# Side-chain changes in a nanobody designed against ThiS

The target is the sulfur carrier protein ThiS from *Formicincola oecophyllae*.

Target sequence: MPQRAETAPEAGGGHFILNGERYALPLGKAPLSLAQVLEALSVEPYQVATAHNGQFIPQGARKARMVRAGDRVEVIAPMQGG

Starting nanobody (VHH), numbered sequentially along the chain: QVQLQQSGGGLVQAGGSLRLSCAASGRTSSIKAVGWFRQAPGKEREFVGGIARRYGLTTYADSVRGRFTISRDDAKATVYLQMNSLKPEDTAVYYCATNLRGFPLSRISSYDIWGQGTQVTVSS

A model of the two together, with the target as the first chain:
Amino acid sequence: MPQRAETAPEAGGGHFILNGERYALPLGKAPLSLAQVLEALSVEPYQVATAHNGQFIPQGARKARMVRAGDRVEVIAPMQGG
Amino acid sequence: QVQLQQSGGGLVQAGGSLRLSCAASGRTSSIKAVGWFRQAPGKEREFVGGIARRYGLTTYADSVRGRFTISRDDAKATVYLQMNSLKPEDTAVYYCATNLRGFPLSRISSYDIWGQGTQVTVSS
């Protein structure tokens, strides 16, 4: 069953929600880790708290936490914006 | 310093397509993201879509999702906006801009350097 890979095209064309906004996942690429999402958006990893699907993910766990189509990611800066 | 030179645009019939280009020069390694914005007469400038430099994450305004696609050519330091299925309400001056701070991609205040703008007119 070579096409049993669930939503494989969606991994390249799907989206996830980041702070309430839809972001497209890269076409033809492996899923990004939460750490890679922060890197892509130039977010300093030690300056933020992150949640993935409602679960807090500490900085040291972000490299193992994969972001897939339909996921929700929250990035929370401790300091008030300003 | 980063400078942006826009090209493309023009007049097209509804249902047609255009590709806009945004070529960056100067210290382009400092660019974290490129955004496209548009401003119709009498309206505020609004976000159209953006692309992060690393890993190519993109996001789009709801009004253009599925019709517009952002891509880039790193060798030319150029970002493109492919606009398909154009509607008269897409008529606007389109601007590219660079985000030197990264996230968020959709917030206009995160963009520091702006292109000169190019007119897109979609006739009914």

All structures and effects described here are computed, not measured, and come from comparing predicted interfaces.

## Trial 1: Gly56Ser

Gly56Ser, in CDR2 of the binder, scores level with the starting design, which remains the working design. Neither glycine nor serine keeps steady contact with the target, so the added hydroxyl apparently finds no partner there.

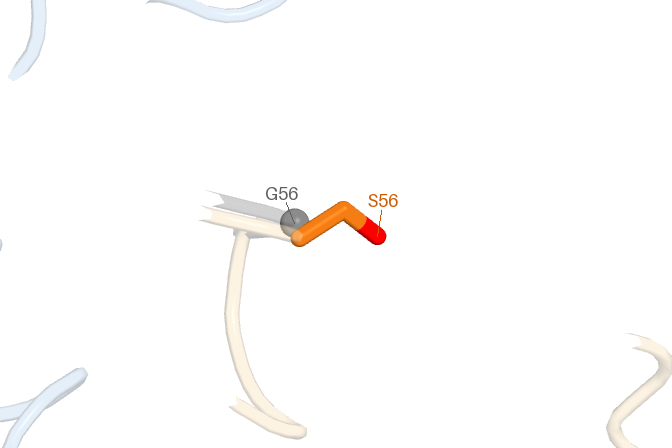
Gly56Ser, with the old side chain in gray and the new in orange; target residues, blue in these close-ups, are too distant to be drawn here. Dashes in these pictures mark polar contacts in a single prediction; the text counts only contacts that most of the models share.

## Trial 2: Pro104Leu

Pro104Leu, in CDR3, leaves the ranking about the same and is not kept. Proline has no stable target contact, and leucine only grazes target Tyr23. Binder Phe103 exchanges target Leu18 for Val75, while binder Arg54 and Leu57 lose target Ala40 and Leu41, respectively.

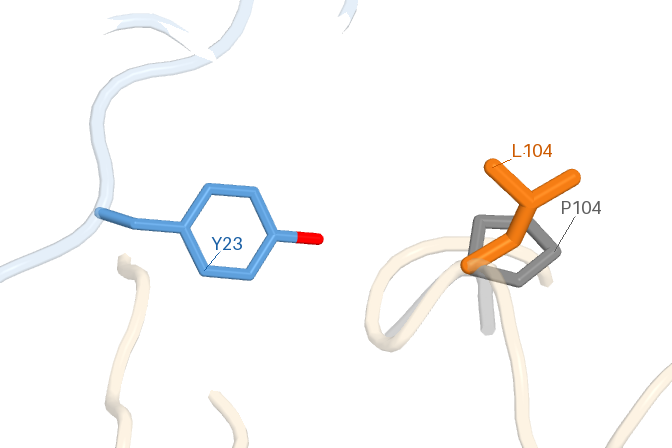
Pro104Leu beside target Tyr23.

## Trial 3: Tyr55Arg

Tyr55Arg, in CDR2, is predicted to leave binding essentially unchanged and is set aside. Tyrosine lies against target Leu32, Gln36 and Ala40 and hydrogen-bonds to Glu39. Arginine covers the same surface and forms a salt bridge with Glu39, so its long chain and charged tip seem to replace the ring and hydroxyl.

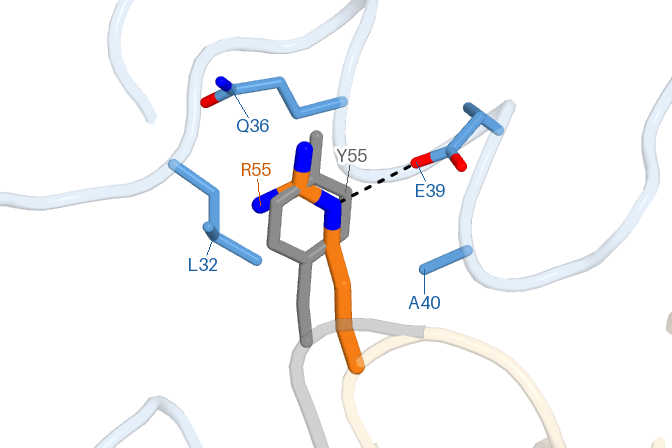
Tyr55Arg with target Leu32, Gln36, Glu39 and Ala40.

## Trial 4: Leu57Ala/Thr59Asn/Gly102Leu

Leu57Ala/Thr59Asn/Gly102Leu ranks far worse and is dropped. The variant cannot be placed reliably on the target. In the working design, CDR2 Leu57 sits among target Phe16, Pro26, Leu32, Ala40 and Leu41, while Thr59 rests on target Tyr23 and hydrogen-bonds to the Arg22 backbone. CDR3 Gly102 brushes target Leu41 and Ser42. Shortening Leu57 could empty a hydrophobic site, but the three effects cannot be separated.

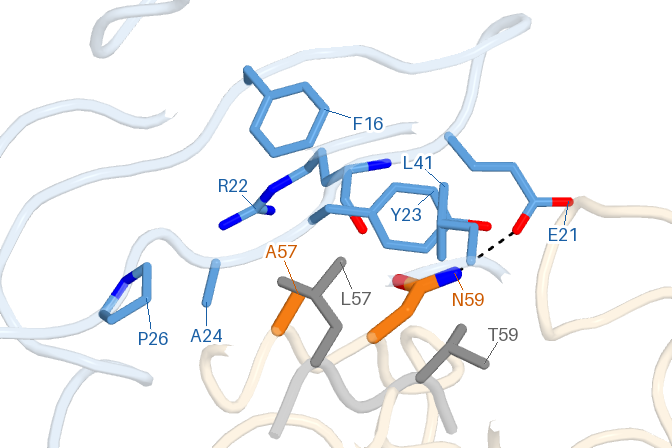
Leu57Ala and Thr59Asn with target residues including Phe16, Arg22, Tyr23 and Leu41.

## Trial 5: Tyr55Asn

Tyr55Asn is expected to reduce affinity sharply, so tyrosine stays. Asparagine retains target Ala40 but loses Leu32, Gln36 and the hydrogen bond to Glu39. Binder Leu57 and Leu105 also lose target Ala40 and Leu41, respectively. Unlike arginine, asparagine is probably too short to span this patch.

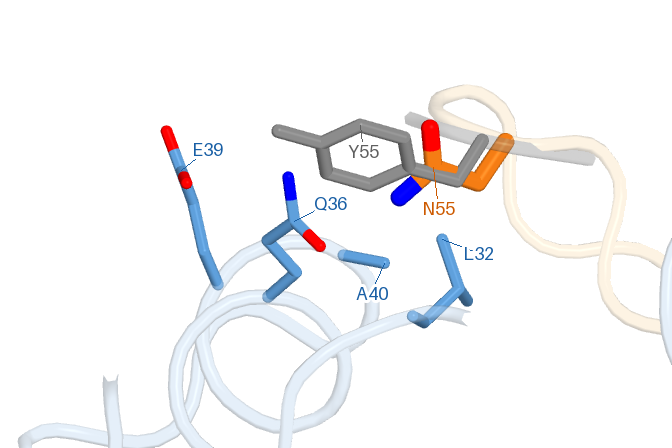
Tyr55Asn with target Leu32, Gln36, Glu39 and Ala40.

## Trial 6: Phe103Gln

Phe103Gln, in CDR3, is predicted to weaken binding and is not kept. Phenylalanine contacts target Leu18, Asn19, Leu41 and Val43, and its backbone hydrogen-bonds to that of Leu41. Glutamine holds none of these, and binder Leu105 also loses Leu41. A polar amide seems poorly suited to this largely nonpolar surface.

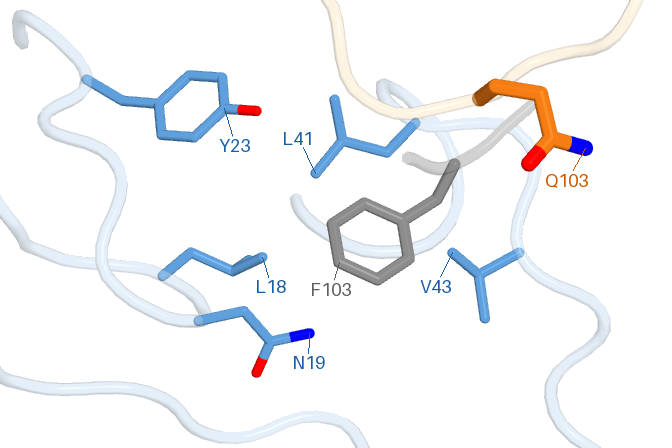
Phe103Gln with target Leu18, Asn19, Leu41 and Val43.

## Trial 7: Tyr55Ser/Thr59Val/Phe103Leu

Tyr55Ser/Thr59Val/Phe103Leu scores far below the working design and is discarded. No dependable binding arrangement emerges. Serine is shorter even than asparagine at position 55, valine lacks a hydroxyl to bond with the target Arg22 backbone, and leucine replaces the ring near target Leu18 and Val43. Shortening residue 55 might suffice to explain the drop, but no change is isolated.

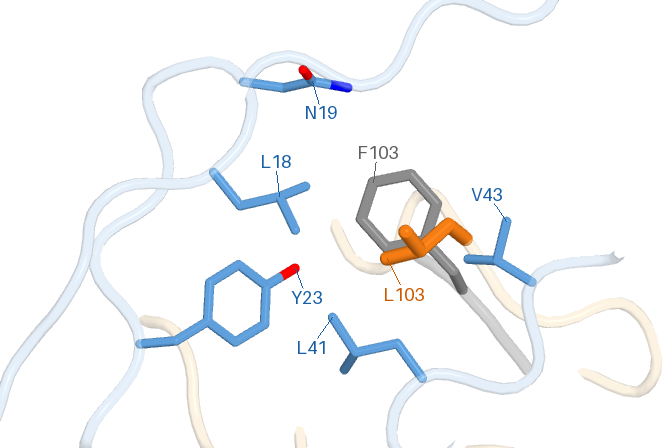
Phe103Leu with target Leu18, Asn19, Leu41 and Val43.

## Trial 8: Lys32Leu/Ala52Leu/Thr58Val

Lys32Leu/Ala52Leu/Thr58Val ranks about even with the working design and is not adopted. In CDR1, leucine touches target Ser42 as lysine does. In CDR2, Val58 preserves the backbone hydrogen bond to target Ala24, which needs no side-chain hydroxyl. Ala52 only skims target Ala40 and Leu41, whereas Leu52 rests against Tyr23 and Ala40. New CDR3 contacts with target Glu21 accompany losses at binder Leu57 and Phe103.

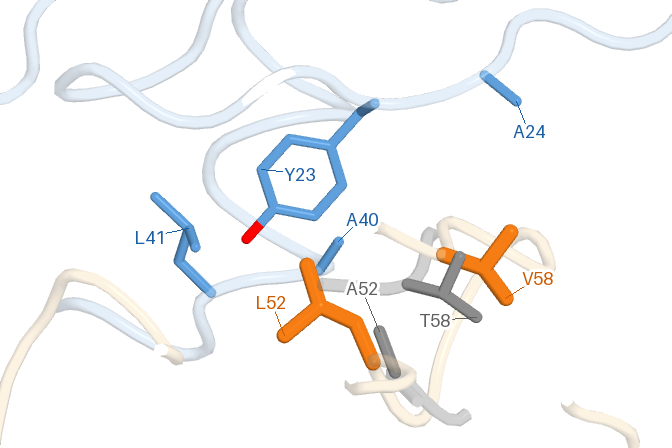
Thr58Val and Ala52Leu with target Tyr23, Ala24, Ala40 and Leu41.

## Trial 9: Ala52Leu

Ala52Leu alone is expected to enhance affinity, and this variant becomes the working design. Leucine turns a glancing contact with target Ala40 into a firm one, plausibly filling space that alanine leaves open. The gain comes although binder Leu57 loses target Ala40 and Leu41, and binder Phe103 loses its backbone bond to Leu41. One or both companion changes in trial 8 may have masked the benefit.

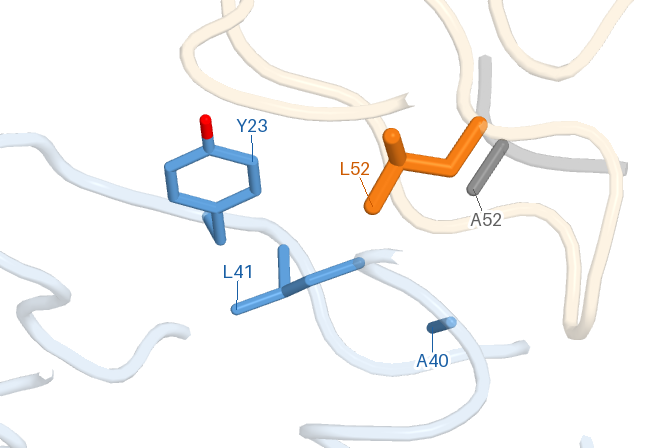
Ala52Leu with target Tyr23, Ala40 and Leu41.

## Trial 10: Tyr55Glu

Tyr55Glu is predicted to weaken binding greatly and is rejected. Glutamate keeps target Leu32 and Ala40 and forms a salt bridge with Lys29, but gives up Gln36 and Glu39, including the hydrogen bond. The new ion pair apparently cannot compensate for a shorter side chain that brings negative charge toward the acidic Glu39.

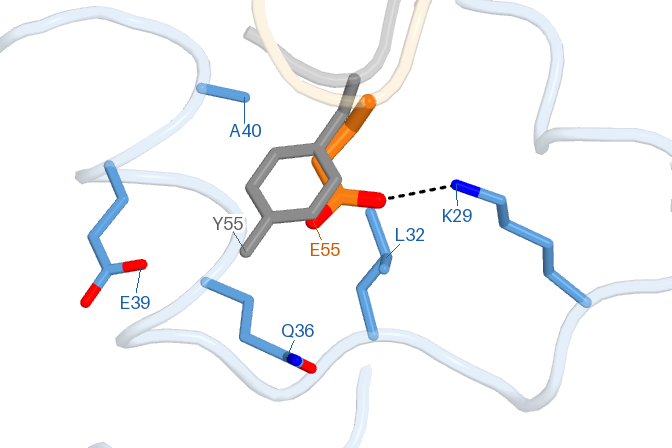
Tyr55Glu with target Lys29, Leu32, Gln36, Glu39 and Ala40.

## Trial 11: Ser106His

Ser106His, in CDR3, makes no appreciable difference to the ranking, and serine stays. Both residues hydrogen-bond to target Glu21. Histidine also leans against it, while binder Leu57 loses target Pro26. The extra bulk seems to add little once the hydrogen bond is made.

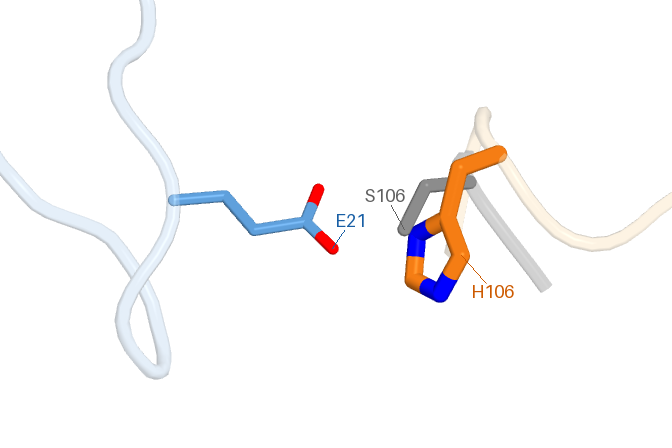
Ser106His beside target Glu21.

## Trial 12: Arg54Ile

Arg54Ile, in CDR2, is predicted to strengthen binding and joins Leu52 in the working design. Arginine forms a salt bridge with target Glu39 and touches Ala40; isoleucine lies against both without the ion pair. A compact nonpolar group may cover this helical surface at less cost than a flexible, charged one. Binder Tyr55 still supplies a hydrogen bond to Glu39.

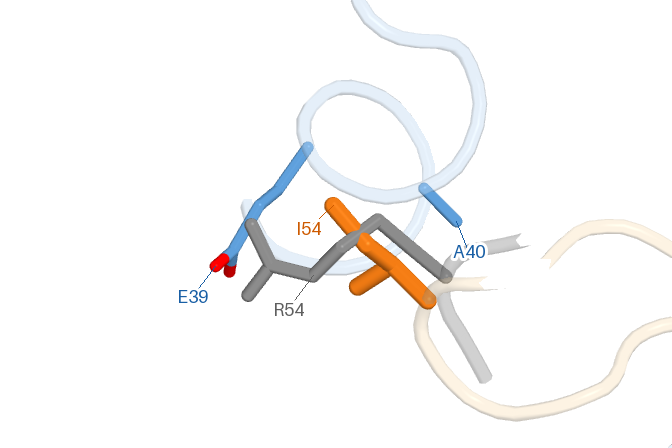
Arg54Ile with target Glu39 and Ala40.

## Trial 13: Lys32Arg/Tyr55Gly/Arg107Ser

Lys32Arg/Tyr55Gly/Arg107Ser ranks much worse and is not kept. Arg32 preserves the contact with target Ser42, and CDR3 position 107 has no steady target contact before or after. Gly55 merely brushes target Ala40, giving up the tyrosine's hold on Leu32, Gln36 and Glu39. That loss is the likeliest cause, though this trial does not isolate it.

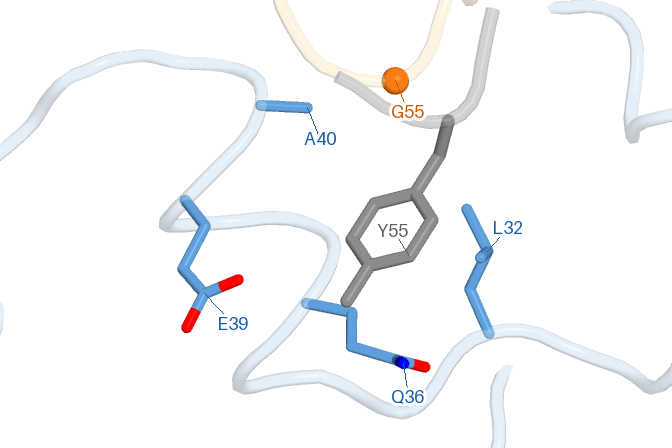
Tyr55Gly with target Leu32, Gln36, Glu39 and Ala40.

## Trial 14: Leu52Phe/Gly102Val/Arg107Ala

Leu52Phe/Gly102Val/Arg107Ala scores below the working design, which is retained. Phe52 adds target Tyr23 and Leu41 to the Ala40 contact made by leucine. Val102 loses glycine's faint touch on target Leu41, and position 107 still makes no stable contact. The contacts do not explain the decline; crowding by the ring or altered CDR3 geometry are both possible.

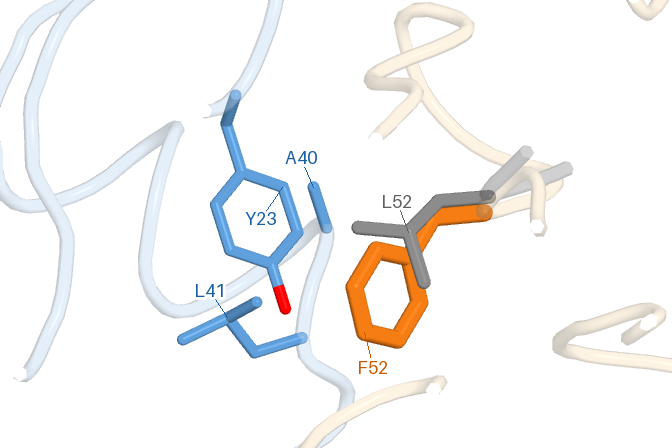
Leu52Phe with target Tyr23, Ala40 and Leu41.

## Trial 15: Gly56Ser/Phe103Leu/Pro104Leu

Gly56Ser/Phe103Leu/Pro104Leu is expected to enhance affinity, and all three changes enter the working design. Leu103 meets target Val75, whereas phenylalanine contacts Leu18, Asn19 and Leu41. Leu104 reaches target Asn19 and Glu21, where proline has no steady partner. Ser56 loses glycine's marginal contacts with target Ala24 and Pro26.

In CDR2, Leu52 and Leu57 gain target Tyr23, Leu57 loses target Phe16, and Tyr55 adds a hydrogen bond to target Gln36. The interface appears to settle differently, but no single change can be credited: Gly56Ser and Pro104Leu are each neutral in the starting design, and Phe103Leu is never tested alone.

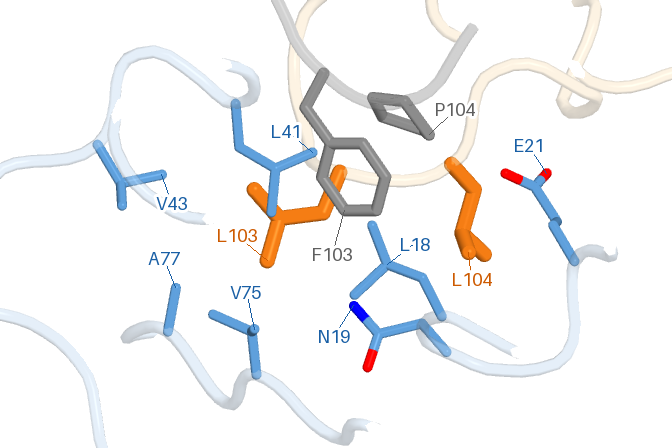
Phe103Leu and Pro104Leu with target residues including Asn19, Glu21, Leu41 and Val75.

## Trial 16: Leu52Lys/Leu57Ser/Ser106Gly

Leu52Lys/Leu57Ser/Ser106Gly ranks far below the working design and is dropped. Its position on the target is uncertain. The changes put a charge where Leu52 meets target Tyr23 and Ala40, and a small polar group where Leu57 meets target Tyr23, Pro26 and Leu32. They also remove the hydroxyl that bonds to target Glu21. Lost hydrophobic packing is a plausible cause, though each change's share is unknown.

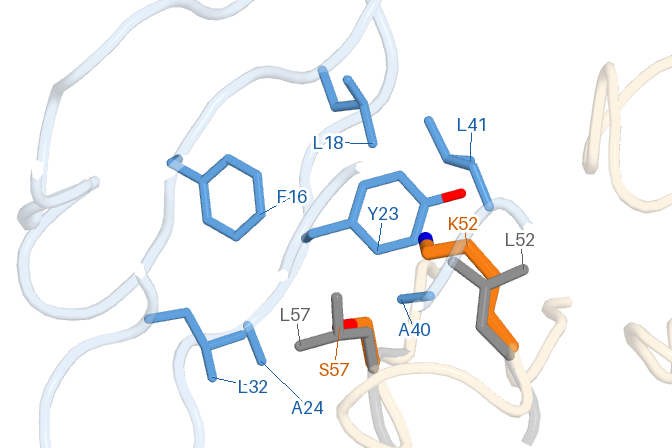
Leu57Ser and Leu52Lys, laid onto the earlier design's pose, with target residues including Tyr23, Leu32 and Ala40.

## Trial 17: Tyr55Gly

On its own, Tyr55Gly is predicted to weaken binding severely, and tyrosine is retained. Glycine loses the packing against target Leu32, Gln36 and Glu39 and the hydrogen bonds to the latter two. Binder Ile54 and Leu104 also lose target Glu39 and Glu21, respectively. New contacts from binder Lys32 to the target Ser42 backbone and from binder Leu57 to target Phe16 do not compensate. This supports the reading of trial 13.

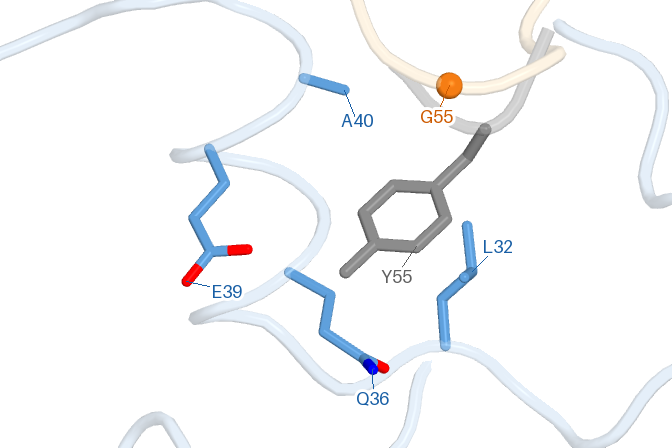
Tyr55Gly with target Leu32, Gln36, Glu39 and Ala40.

## Trial 18: Ala33Ile

Ala33Ile, in CDR1, scores on a par with the working design and is not adopted. Alanine has no steady target contact, and isoleucine only just reaches target Ala40 and Leu41, probably burying too little surface to matter. Binder Leu57 trades target Tyr23 for Phe16.

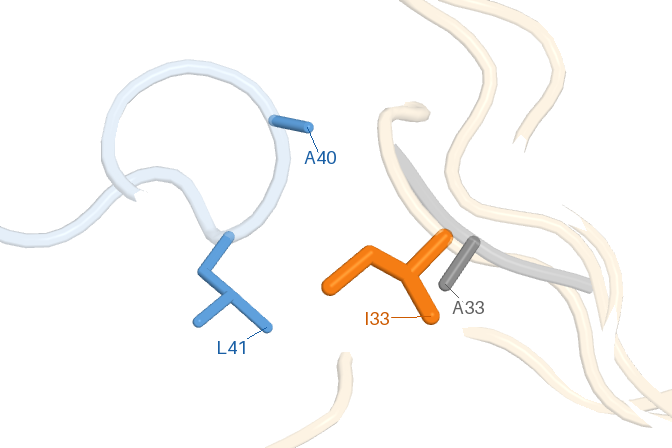
Ala33Ile with target Ala40 and Leu41.

## Trial 19: Lys32Arg/Ala33Ile/Ile108Gly

Lys32Arg/Ala33Ile/Ile108Gly is expected to reduce affinity substantially and is not kept. Arg32 still touches target Ser42, and positions 33 and 108 lack steady target contacts before and after. Yet the binder shifts: its Leu103 and Leu104 lose target Val75 and Glu21, respectively, and its Leu57 moves from target Tyr23 to Phe16. Since Ala33Ile alone is neutral, the other changes or their combination with it are implicated. Ile108 may support the shape of CDR3, but this is not tested separately.

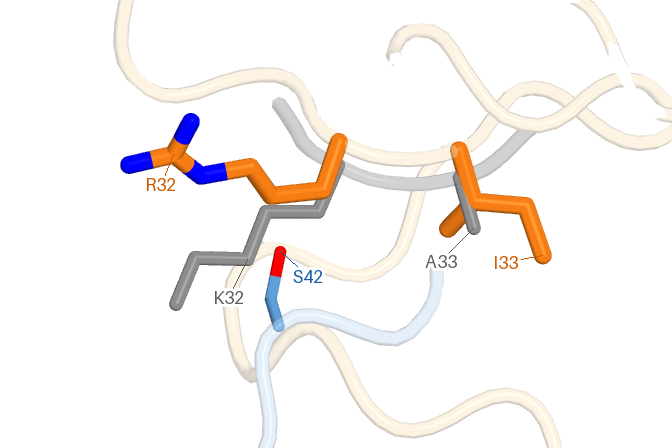
Lys32Arg and Ala33Ile with target Ser42.

## Final design: Ala52Leu/Arg54Ile/Gly56Ser/Phe103Leu/Pro104Leu

The best design overall is that of trial 15. It ranks far better than the start, and its interface is predicted with confidence.

Final sequence: QVQLQQSGGGLVQAGGSLRLSCAASGRTSSIKAVGWFRQAPGKEREFVGGILRIYSLTTYADSVRGRFTISRDDAKATVYLQMNSLKPEDTAVYYCATNLRGLLLSRISSYDIWGQGTQVTVSS

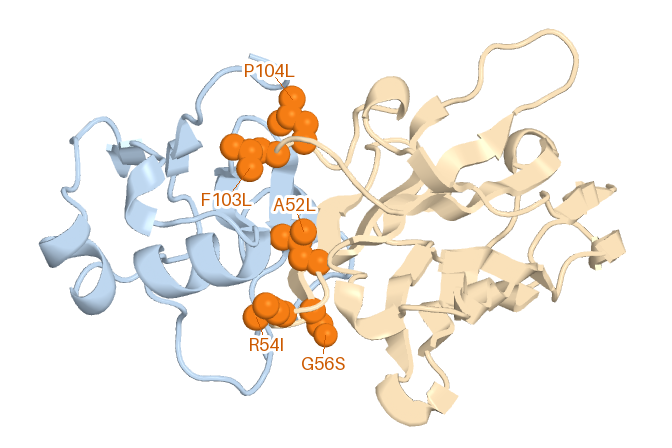
The final complex, with the target in pale blue, the binder in pale orange and side chains that differ from the start as orange spheres.

## What the predictions favor against ThiS

The clearest preference is at binder position 55: a long side chain that covers target Leu32 and Gln36 and offers a hydrogen bond or positive charge to Glu39. Tyrosine serves, and arginine matches it in the starting design. Asparagine, glycine and glutamate are best avoided.

Nearby, the predictions favor medium-sized aliphatic residues: Leu52 against target Tyr23 and Ala40, and Ile54 against target Glu39 and Ala40. Leu57 appears worth preserving, although it is only replaced alongside other changes. Binder Thr58 and Thr59 hydrogen-bond to the backbone of the target strand at Ala24 and Arg22.

In CDR3, position 103 appears to need a nonpolar side chain rather than glutamine, with Leu103 and Leu104 favored as part of a set that includes Ser56. Binder Leu105 rests on target Tyr23, and position 106 hydrogen-bonds to target Glu21 as either serine or histidine.

Neither a salt bridge nor added bulk guarantees a better prediction, and residues without steady target contact, such as binder Ile108, should not be assumed free to change.